Researcher: The target is the flavin prenyltransferase UbiX from Microbacteriaceae. Its site is a mostly helical surface, met by an 84-residue minibinder.

The target sequence: MPRLVIGITGASGSSVAVRALELAREESVETHLVISSWGLVNLKHETGMTEGDLKPLASYTHSNRDLACEIASGSYRTDATLVVPCSARTLGTVANGTGDTLISRAADVALKERRRLVLALRESPLSPIHLRNALAVAEAGAFVVPMSPAFYTLPQSLDELFTSMAARLLDHAGVETSALPRWGEDLSLKRPPGSA

The starting binder: MSEEERLQERQQAAKSDVFYLFFREAGLDEDYMEDIYDDPAVKEAFFRALETGDTEALEAALRRYLNDDEVDLFIRLFREVRNR

Predicted starting complex, target first:
């Protein structure tokens, strides 16, 4: 089963991060959760959840200040790192290799070990500096997946929207879920049913 | 969970509440809010103000980042949350 680092940073989009944890657990993925301080503030506001509420959804939870733990080392095998949401600050620290947190270190490890790195960027509007940083991480091998939902899936609720976004991010991280609609397989273009 | 851990959780919850309310009303950038939130001097002064009710040290720490009107707003929200 793959090992996935999930980093939650201080940008809007906490509900998608929660859904990603839920979907990864449904797929029996070994998840290593790290949450930044402002990520916890946003989590509480947007979802009402605390870190304690998220811990059961992950296999392991690490402090964002614990640079001595296993996921800070390239010799600890992980398959992917997903940062959802990814703040503009986190994007910049990854692009420039200047991070001093576990999330930024895990992202650096993914890049240097040529593992998958998925950055679910949430910032609007984007400055030229943000765009330059996004290009830099993409050139280094990361997936930059903006928190821009697809509407063609015809979601009938926010929950469906969050699920489709989380499933898409996990797919880029190498985790397939049945929650991801695919052209030609799941999209017979049914009339919308009731919410899921 | 120890009584110390429960106190820390309550203090942390109050801090996140005050900072988020301030973020919404002041309209500051989230990364700038995170800088203030993570500053150890601000954190220490905040928890001391929660214990004692004396906001002088907290106001001084916040002025590194905030103008007078913003500090006044923060302290008003701090007192509202503390009194809950």
């Amino acid at each position: 089963m793959p090992r996935l680092v999930i980093g939650i940073t201080g940008a809007s989009g906490s509900s998608v991060a929660v859904r990603a944890l839920e979907l990864a657990r449904e797929e029996s993925v070994e998840t290593h959760l790290v949450i930044s301080s402002w990520g916890l503030v946003n989590l509480k506001h947007e979802t009402g959840m605390t870190e304690g509420d998220l811990k059961p959804l992950a296999s392991y939870t690490h402090s964002n200040r614990d640079l001595a733990c296993e996921i800070a080392s390239g010799s600890y095998r992980t398959d992917a790192t997903l940062v959802v949401p990814c703040s503009a600050r986190t994007l910049g620290t990854v692009a420039n290799g200047t991070g001093d947190t576990l999330i930024s270190r895990a992202a650096d490890v993914a890049l240097k070990e040529r593992r998958r790195l998925v950055l679910a960027l949430r910032e609007s509007p984007l400055s030229p500096i943000h765009l330059r940083n996004a290009l830099a991480v993409a050139e280094a091998g990361a997936f930059v997946v903006p928190m821009s939902p697809a509407f063609y899936t015809l979601p009938q609720s926010l929950d469906e929207l969050f699920t489709s976004m989380a499933a898409r991010l996990l797919d880029h991280a190498g985790v397939e879920t049945s929650a991801l609609p695919r052209w030609g397989e799941d999209l017979s273009l049914k009339r919308p049913p009731g919410s899921a | 969970m120890s009584e110390e851990e429960r106190l820390q959780e309550r203090q942390q919850a109050a801090k996140s509440d005050v900072f988020y309310l301030f973020f919404r009303e002041a309209g500051l950038d989230e990364d700038y809010m995170e800088d203030i939130y993570d500053d150890p001097a601000v954190k220490e002064a905040f928890f001391r103000a929660l214990e004692t009710g004396d906001t002088e040290a907290l106001e001084a720490a916040l002025r590194r980042y905030l103008n007078d009107d913003e500090v006044d707003l923060f302290i008003r929200l701090f007192r509202e949350v503390r009194n809950r």

How do they fit together?

Modeller: Every structure and effect here comes from comparing computed predictions, not from measurement. The binder's Phe19 and Phe23 in helix 1, with Met33, Glu34 and Tyr37 in helix 2, surround target Trp38. Binder Tyr20 rests against target Val41 and His45, and acidic binder residues pair with target Lys44 and Arg89.

Researcher: In the first round, which way would Pro40Asp move binding?

Modeller: Downward, by prediction. Pro40, in binder helix 3, has no stable target contact, and the variant has no reliable pose, so contacts don't explain the loss.

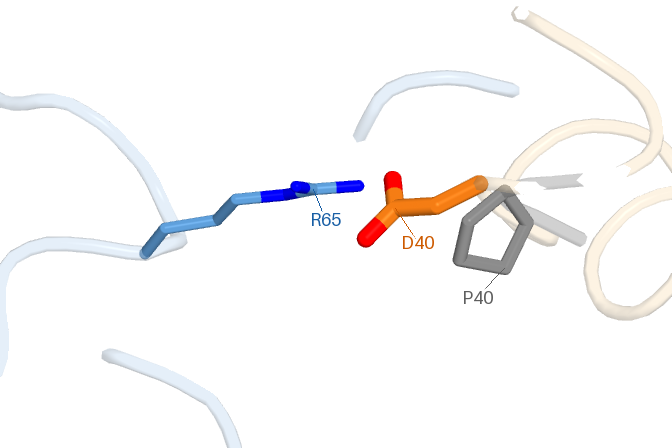
Pro40Asp near target Arg65, with the old side chain gray, the new one orange and target residues blue. The close-ups each come from a single predicted structure, whose polar contacts are dashed; the text goes by what most predictions agree on, which may be fewer bonds.

Researcher: After Met33Trp, how does the binder compare with the incumbent, our best design so far?

Modeller: It is predicted to bind far worse. Met33 lies against target Trp38, whereas the variant cannot be placed confidently. A rigid indole may be too bulky for space that suits flexible methionine.

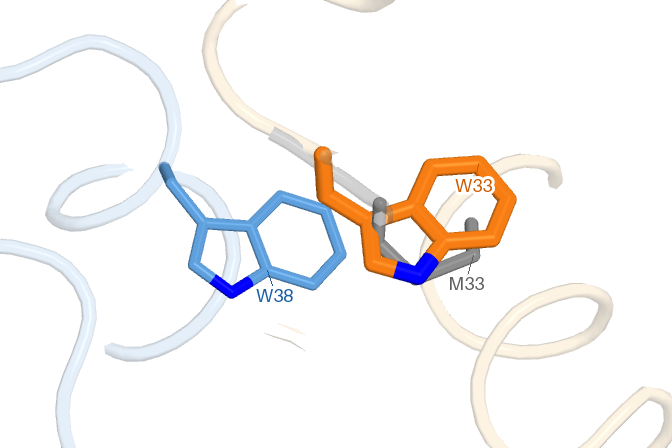
Met33Trp beside target Trp38.

Researcher: Does Glu34Arg bind more tightly or more loosely?

Modeller: Much more loosely, as modelled. Glu34 touches target Trp38 and forms a salt bridge with target Arg89. The variant's pose is uncertain, but reversing the charge plausibly turns attraction into repulsion.

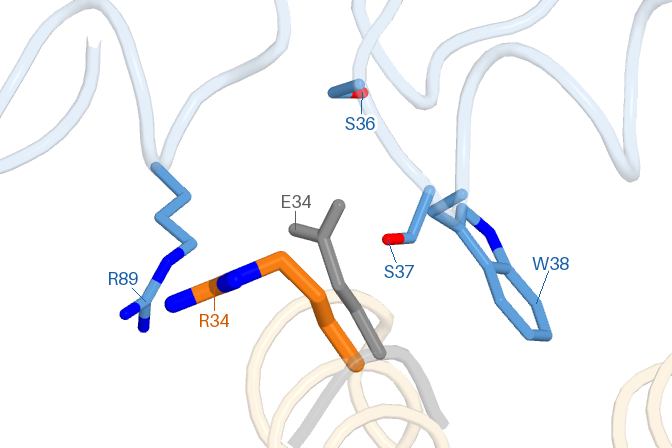
Glu34Arg with target Ser36, Ser37, Trp38 and Arg89.

Researcher: How do you rate Phe23His/Met33Leu?

Modeller: Very harmful to predicted binding. Both original residues contact target Trp38, and no dependable pose remains. A more polar ring and a branched chain may fit that indole poorly, though this round cannot apportion blame.

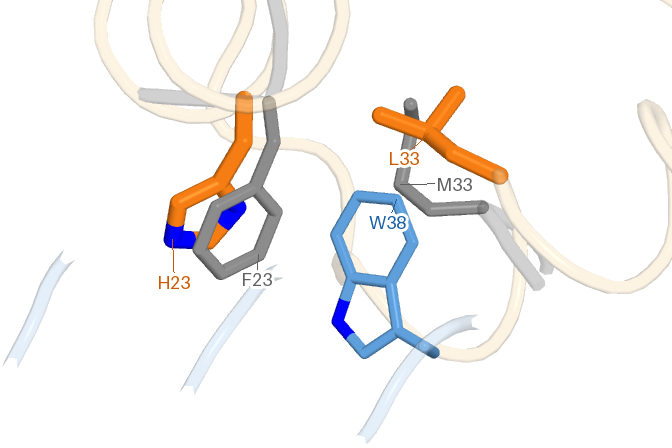
Phe23His/Met33Leu laid onto the earlier design's pose, beside target Trp38.

Researcher: Does Tyr37His/Asp38Glu impair binding?

Modeller: Yes, severely, by prediction. In helix 2, Tyr37 covers target Ser37, Trp38 and Val41, while Asp38 hydrogen-bonds to that serine. The new contacts are unresolved. Histidine offers less nonpolar surface and glutamate reaches farther, so either could spoil the fit.

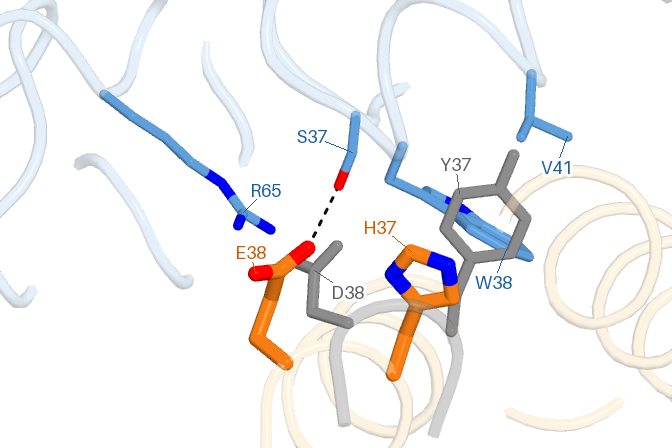
Tyr37His/Asp38Glu with target Ser37, Trp38, Val41 and Arg65.

Researcher: Where would Met33Leu alone move binding?

Modeller: Downward in the prediction, with no trustworthy pose. Leucine is also hydrophobic, so methionine's unbranched shape probably matters against target Trp38. The loss is milder than with Phe23His/Met33Leu, suggesting that histidine adds a cost there.

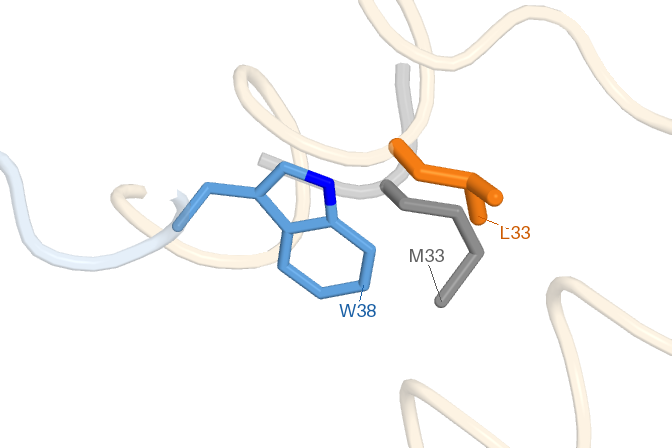
Met33Leu beside target Trp38.

Researcher: How does Ser16Asp compare with the incumbent?

Modeller: Its computed binding is worse. Ser16, in helix 1, only grazes target Val41 and Lys44, and aspartate's placement is unclear. Despite the nearby lysine, a charge may be costly next to valine.

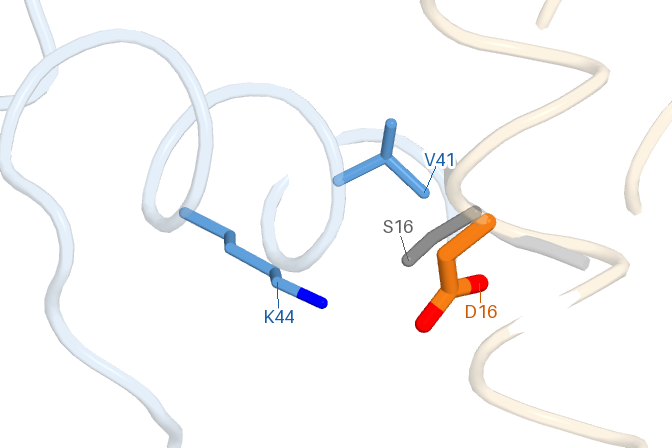
Ser16Asp with target Val41 and Lys44.

Researcher: Would Asp31Met hold more tightly or more loosely?

Modeller: Far more loosely, the prediction says. Asp31, in helix 2, leans on target Arg89 and hydrogen-bonds to it through the binder backbone. Methionine removes a like charge near target Glu123, yet yields no convincing pose. Perhaps attraction to the arginine outweighs that repulsion.

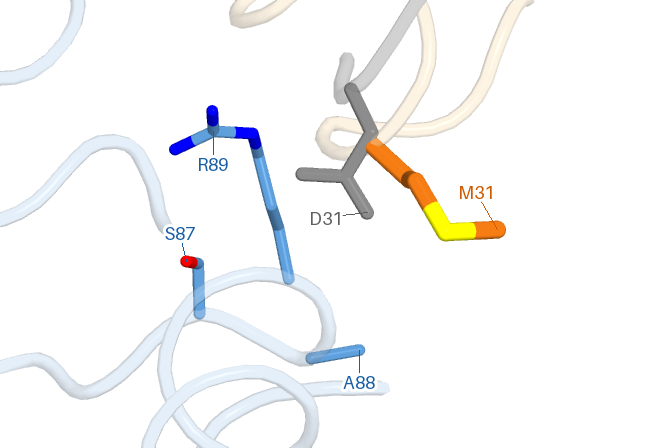
Asp31Met with target Ser87, Ala88 and Arg89.

Researcher: What is your rating of Asp17Gln/Asp31Tyr?

Modeller: Harmful, most likely, as modelled. The pair removes Asp17's salt bridge from helix 1 to target Lys44, along with an acid beside target Arg89. With the new pose uncertain, neither edit can be singled out.

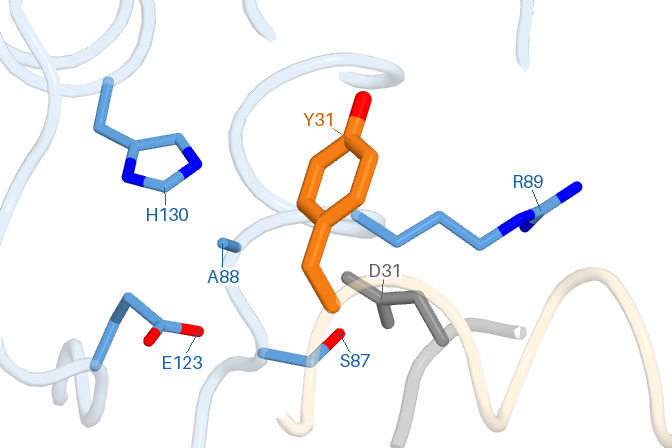
Asp31Tyr with target residues including Arg89, Glu123 and His130.

Researcher: Does Glu30Met impair binding?

Modeller: Yes, it is expected to. Glu30, in helix 2, hydrogen-bonds to target Asn42. The variant settles into no clear pose, possibly because methionine is a poor substitute for that polar partner.

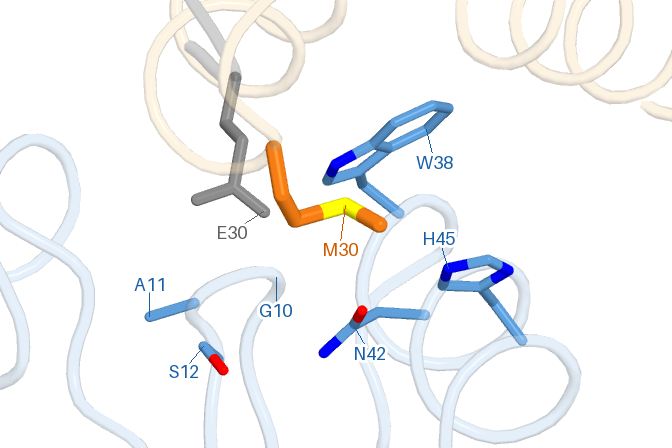
Glu30Met with target residues including Trp38, Asn42 and His45.

Researcher: In what direction, if any, would Ser16Met/Asp35Gln move binding?

Modeller: Predicted binding stays about level, so the starting design remains the incumbent. Met16 makes fuller contact than serine, against target Leu40, Val41 and Lys44. In helix 2, Gln35 gives up a salt bridge to target Arg89, and Asp31's backbone bond goes too. Gain and loss may cancel.

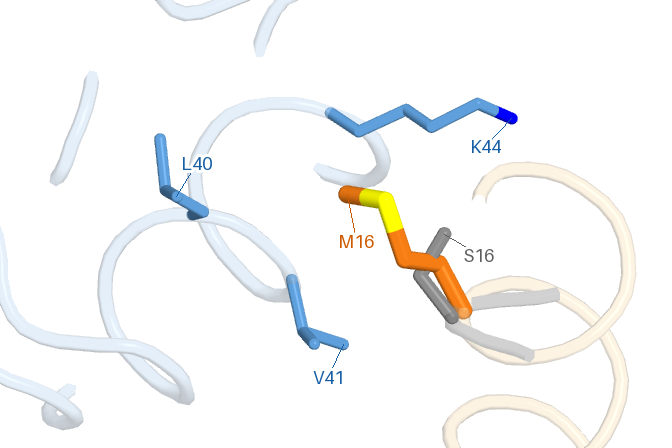
Ser16Met with target Leu40, Val41 and Lys44.

Researcher: How does Glu30Ser/Glu34Leu stand against the incumbent?

Modeller: It is predicted to bind far worse, and its placement is unreliable. The glutamates bond to target Asn42 and Arg89, respectively. Serine may be too short, and leucine cannot form a salt bridge, but their separate costs are unknown.

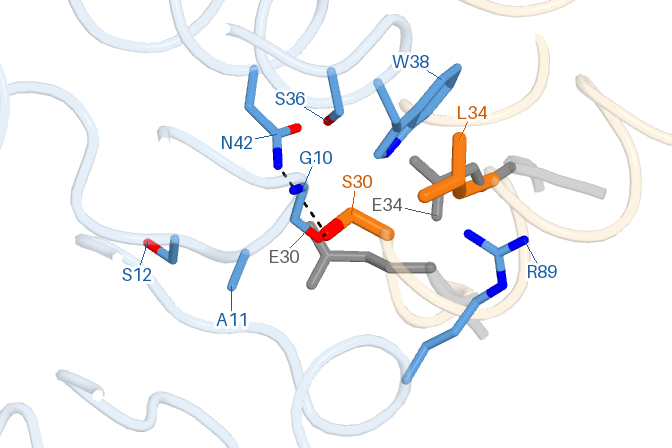
Glu30Ser/Glu34Leu with target residues including Trp38, Asn42 and Arg89.

Researcher: Is Ala13Gly/Tyr37Val tighter or looser?

Modeller: Much tighter by prediction, and both edits enter the incumbent. Val37 keeps tyrosine's contacts with target Ser37 and Trp38 but leaves Val41. In helix 1, Gly13 brushes target Lys44, like alanine, and now Thr50. Binder Glu9 gains hydrogen bonds to target Thr50 and the Gly52 backbone, Ser16 settles against target Lys44, and Asp29 no longer sits near like-charged target Glu123. Smaller side chains may let the helices seat differently.

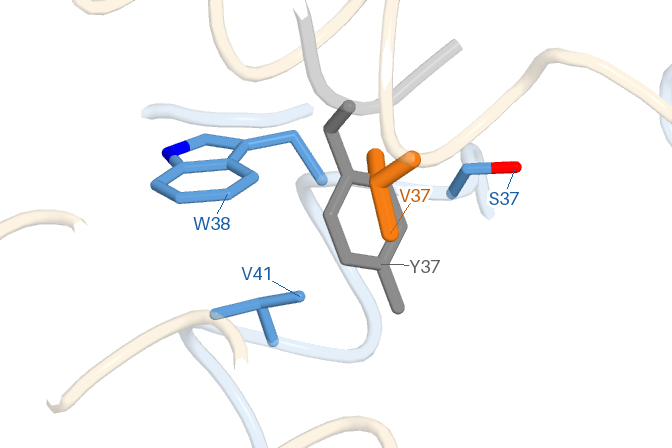
Tyr37Val with target Ser37, Trp38 and Val41.

Researcher: How would you rate Val37Tyr, keeping Gly13?

Modeller: Harmful to modelled binding, so valine stays. Tyrosine regains target Val41, and binder Glu30 and Glu34 gain hydrogen bonds, but Glu9's bonds and Ser16's packing disappear. Valine therefore helps in this background, perhaps by letting helix 1 engage.

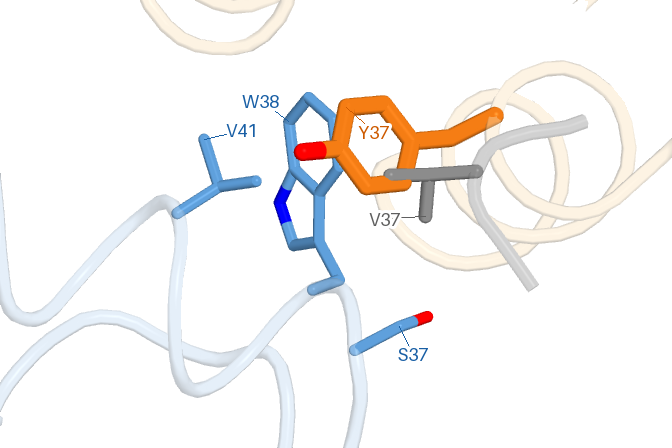
Val37Tyr with target Ser37, Trp38 and Val41.

Researcher: Does Glu9Asn impair binding?

Modeller: No, it improves predicted binding and is carried forward. Asn9, in helix 1, retains both hydrogen bonds while its packing shifts from target Gly52 to Thr50. Binder Gln12 gains a hydrogen bond to the backbone of target Glu51. A shorter, neutral amide may better suit this stretch, which includes acidic Glu51 and Asp53.

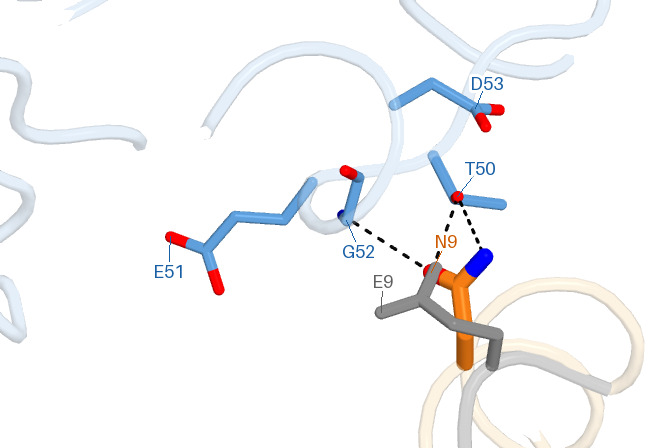
Glu9Asn with target Thr50, Glu51, Gly52 and Asp53.

Researcher: Which design is best overall?

Modeller: Glu9Asn/Ala13Gly/Tyr37Val, predicted to bind far better than the start, with a confidently modelled interface.

Its sequence: MSEEERLQNRQQGAKSDVFYLFFREAGLDEDYMEDIVDDPAVKEAFFRALETGDTEALEAALRRYLNDDEVDLFIRLFREVRNR

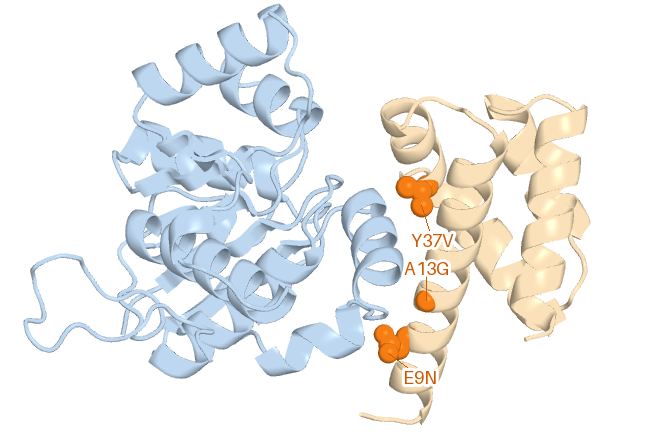
The final complex, with the target pale blue, the binder pale orange and side chains that differ from the start as orange spheres.

Researcher: What does this target want from a binder?

Modeller: The predictions favor enclosing target Trp38 with aromatic Phe23, flexible Met33 and compact Val37, the last alongside Gly13. They favor acidic Asp31 and Glu34 facing target Arg89, and polar Glu30 nearby. In the best design, binder Asp35 also pairs with that arginine, Asp17 with target Lys44, and Asp38 with target Arg65, which binder Pro40 touches. Along helix 1, Tyr20 meets target Val41 and His45, while neutral Asn9 and Gln12 hydrogen-bond around target Thr50.

They disfavor tryptophan or leucine at binder position 33, arginine at 34, methionine at 30 or 31, aspartate at 16 or 40, and a return to tyrosine at 37, whose extra local contact appears to cost better ones elsewhere.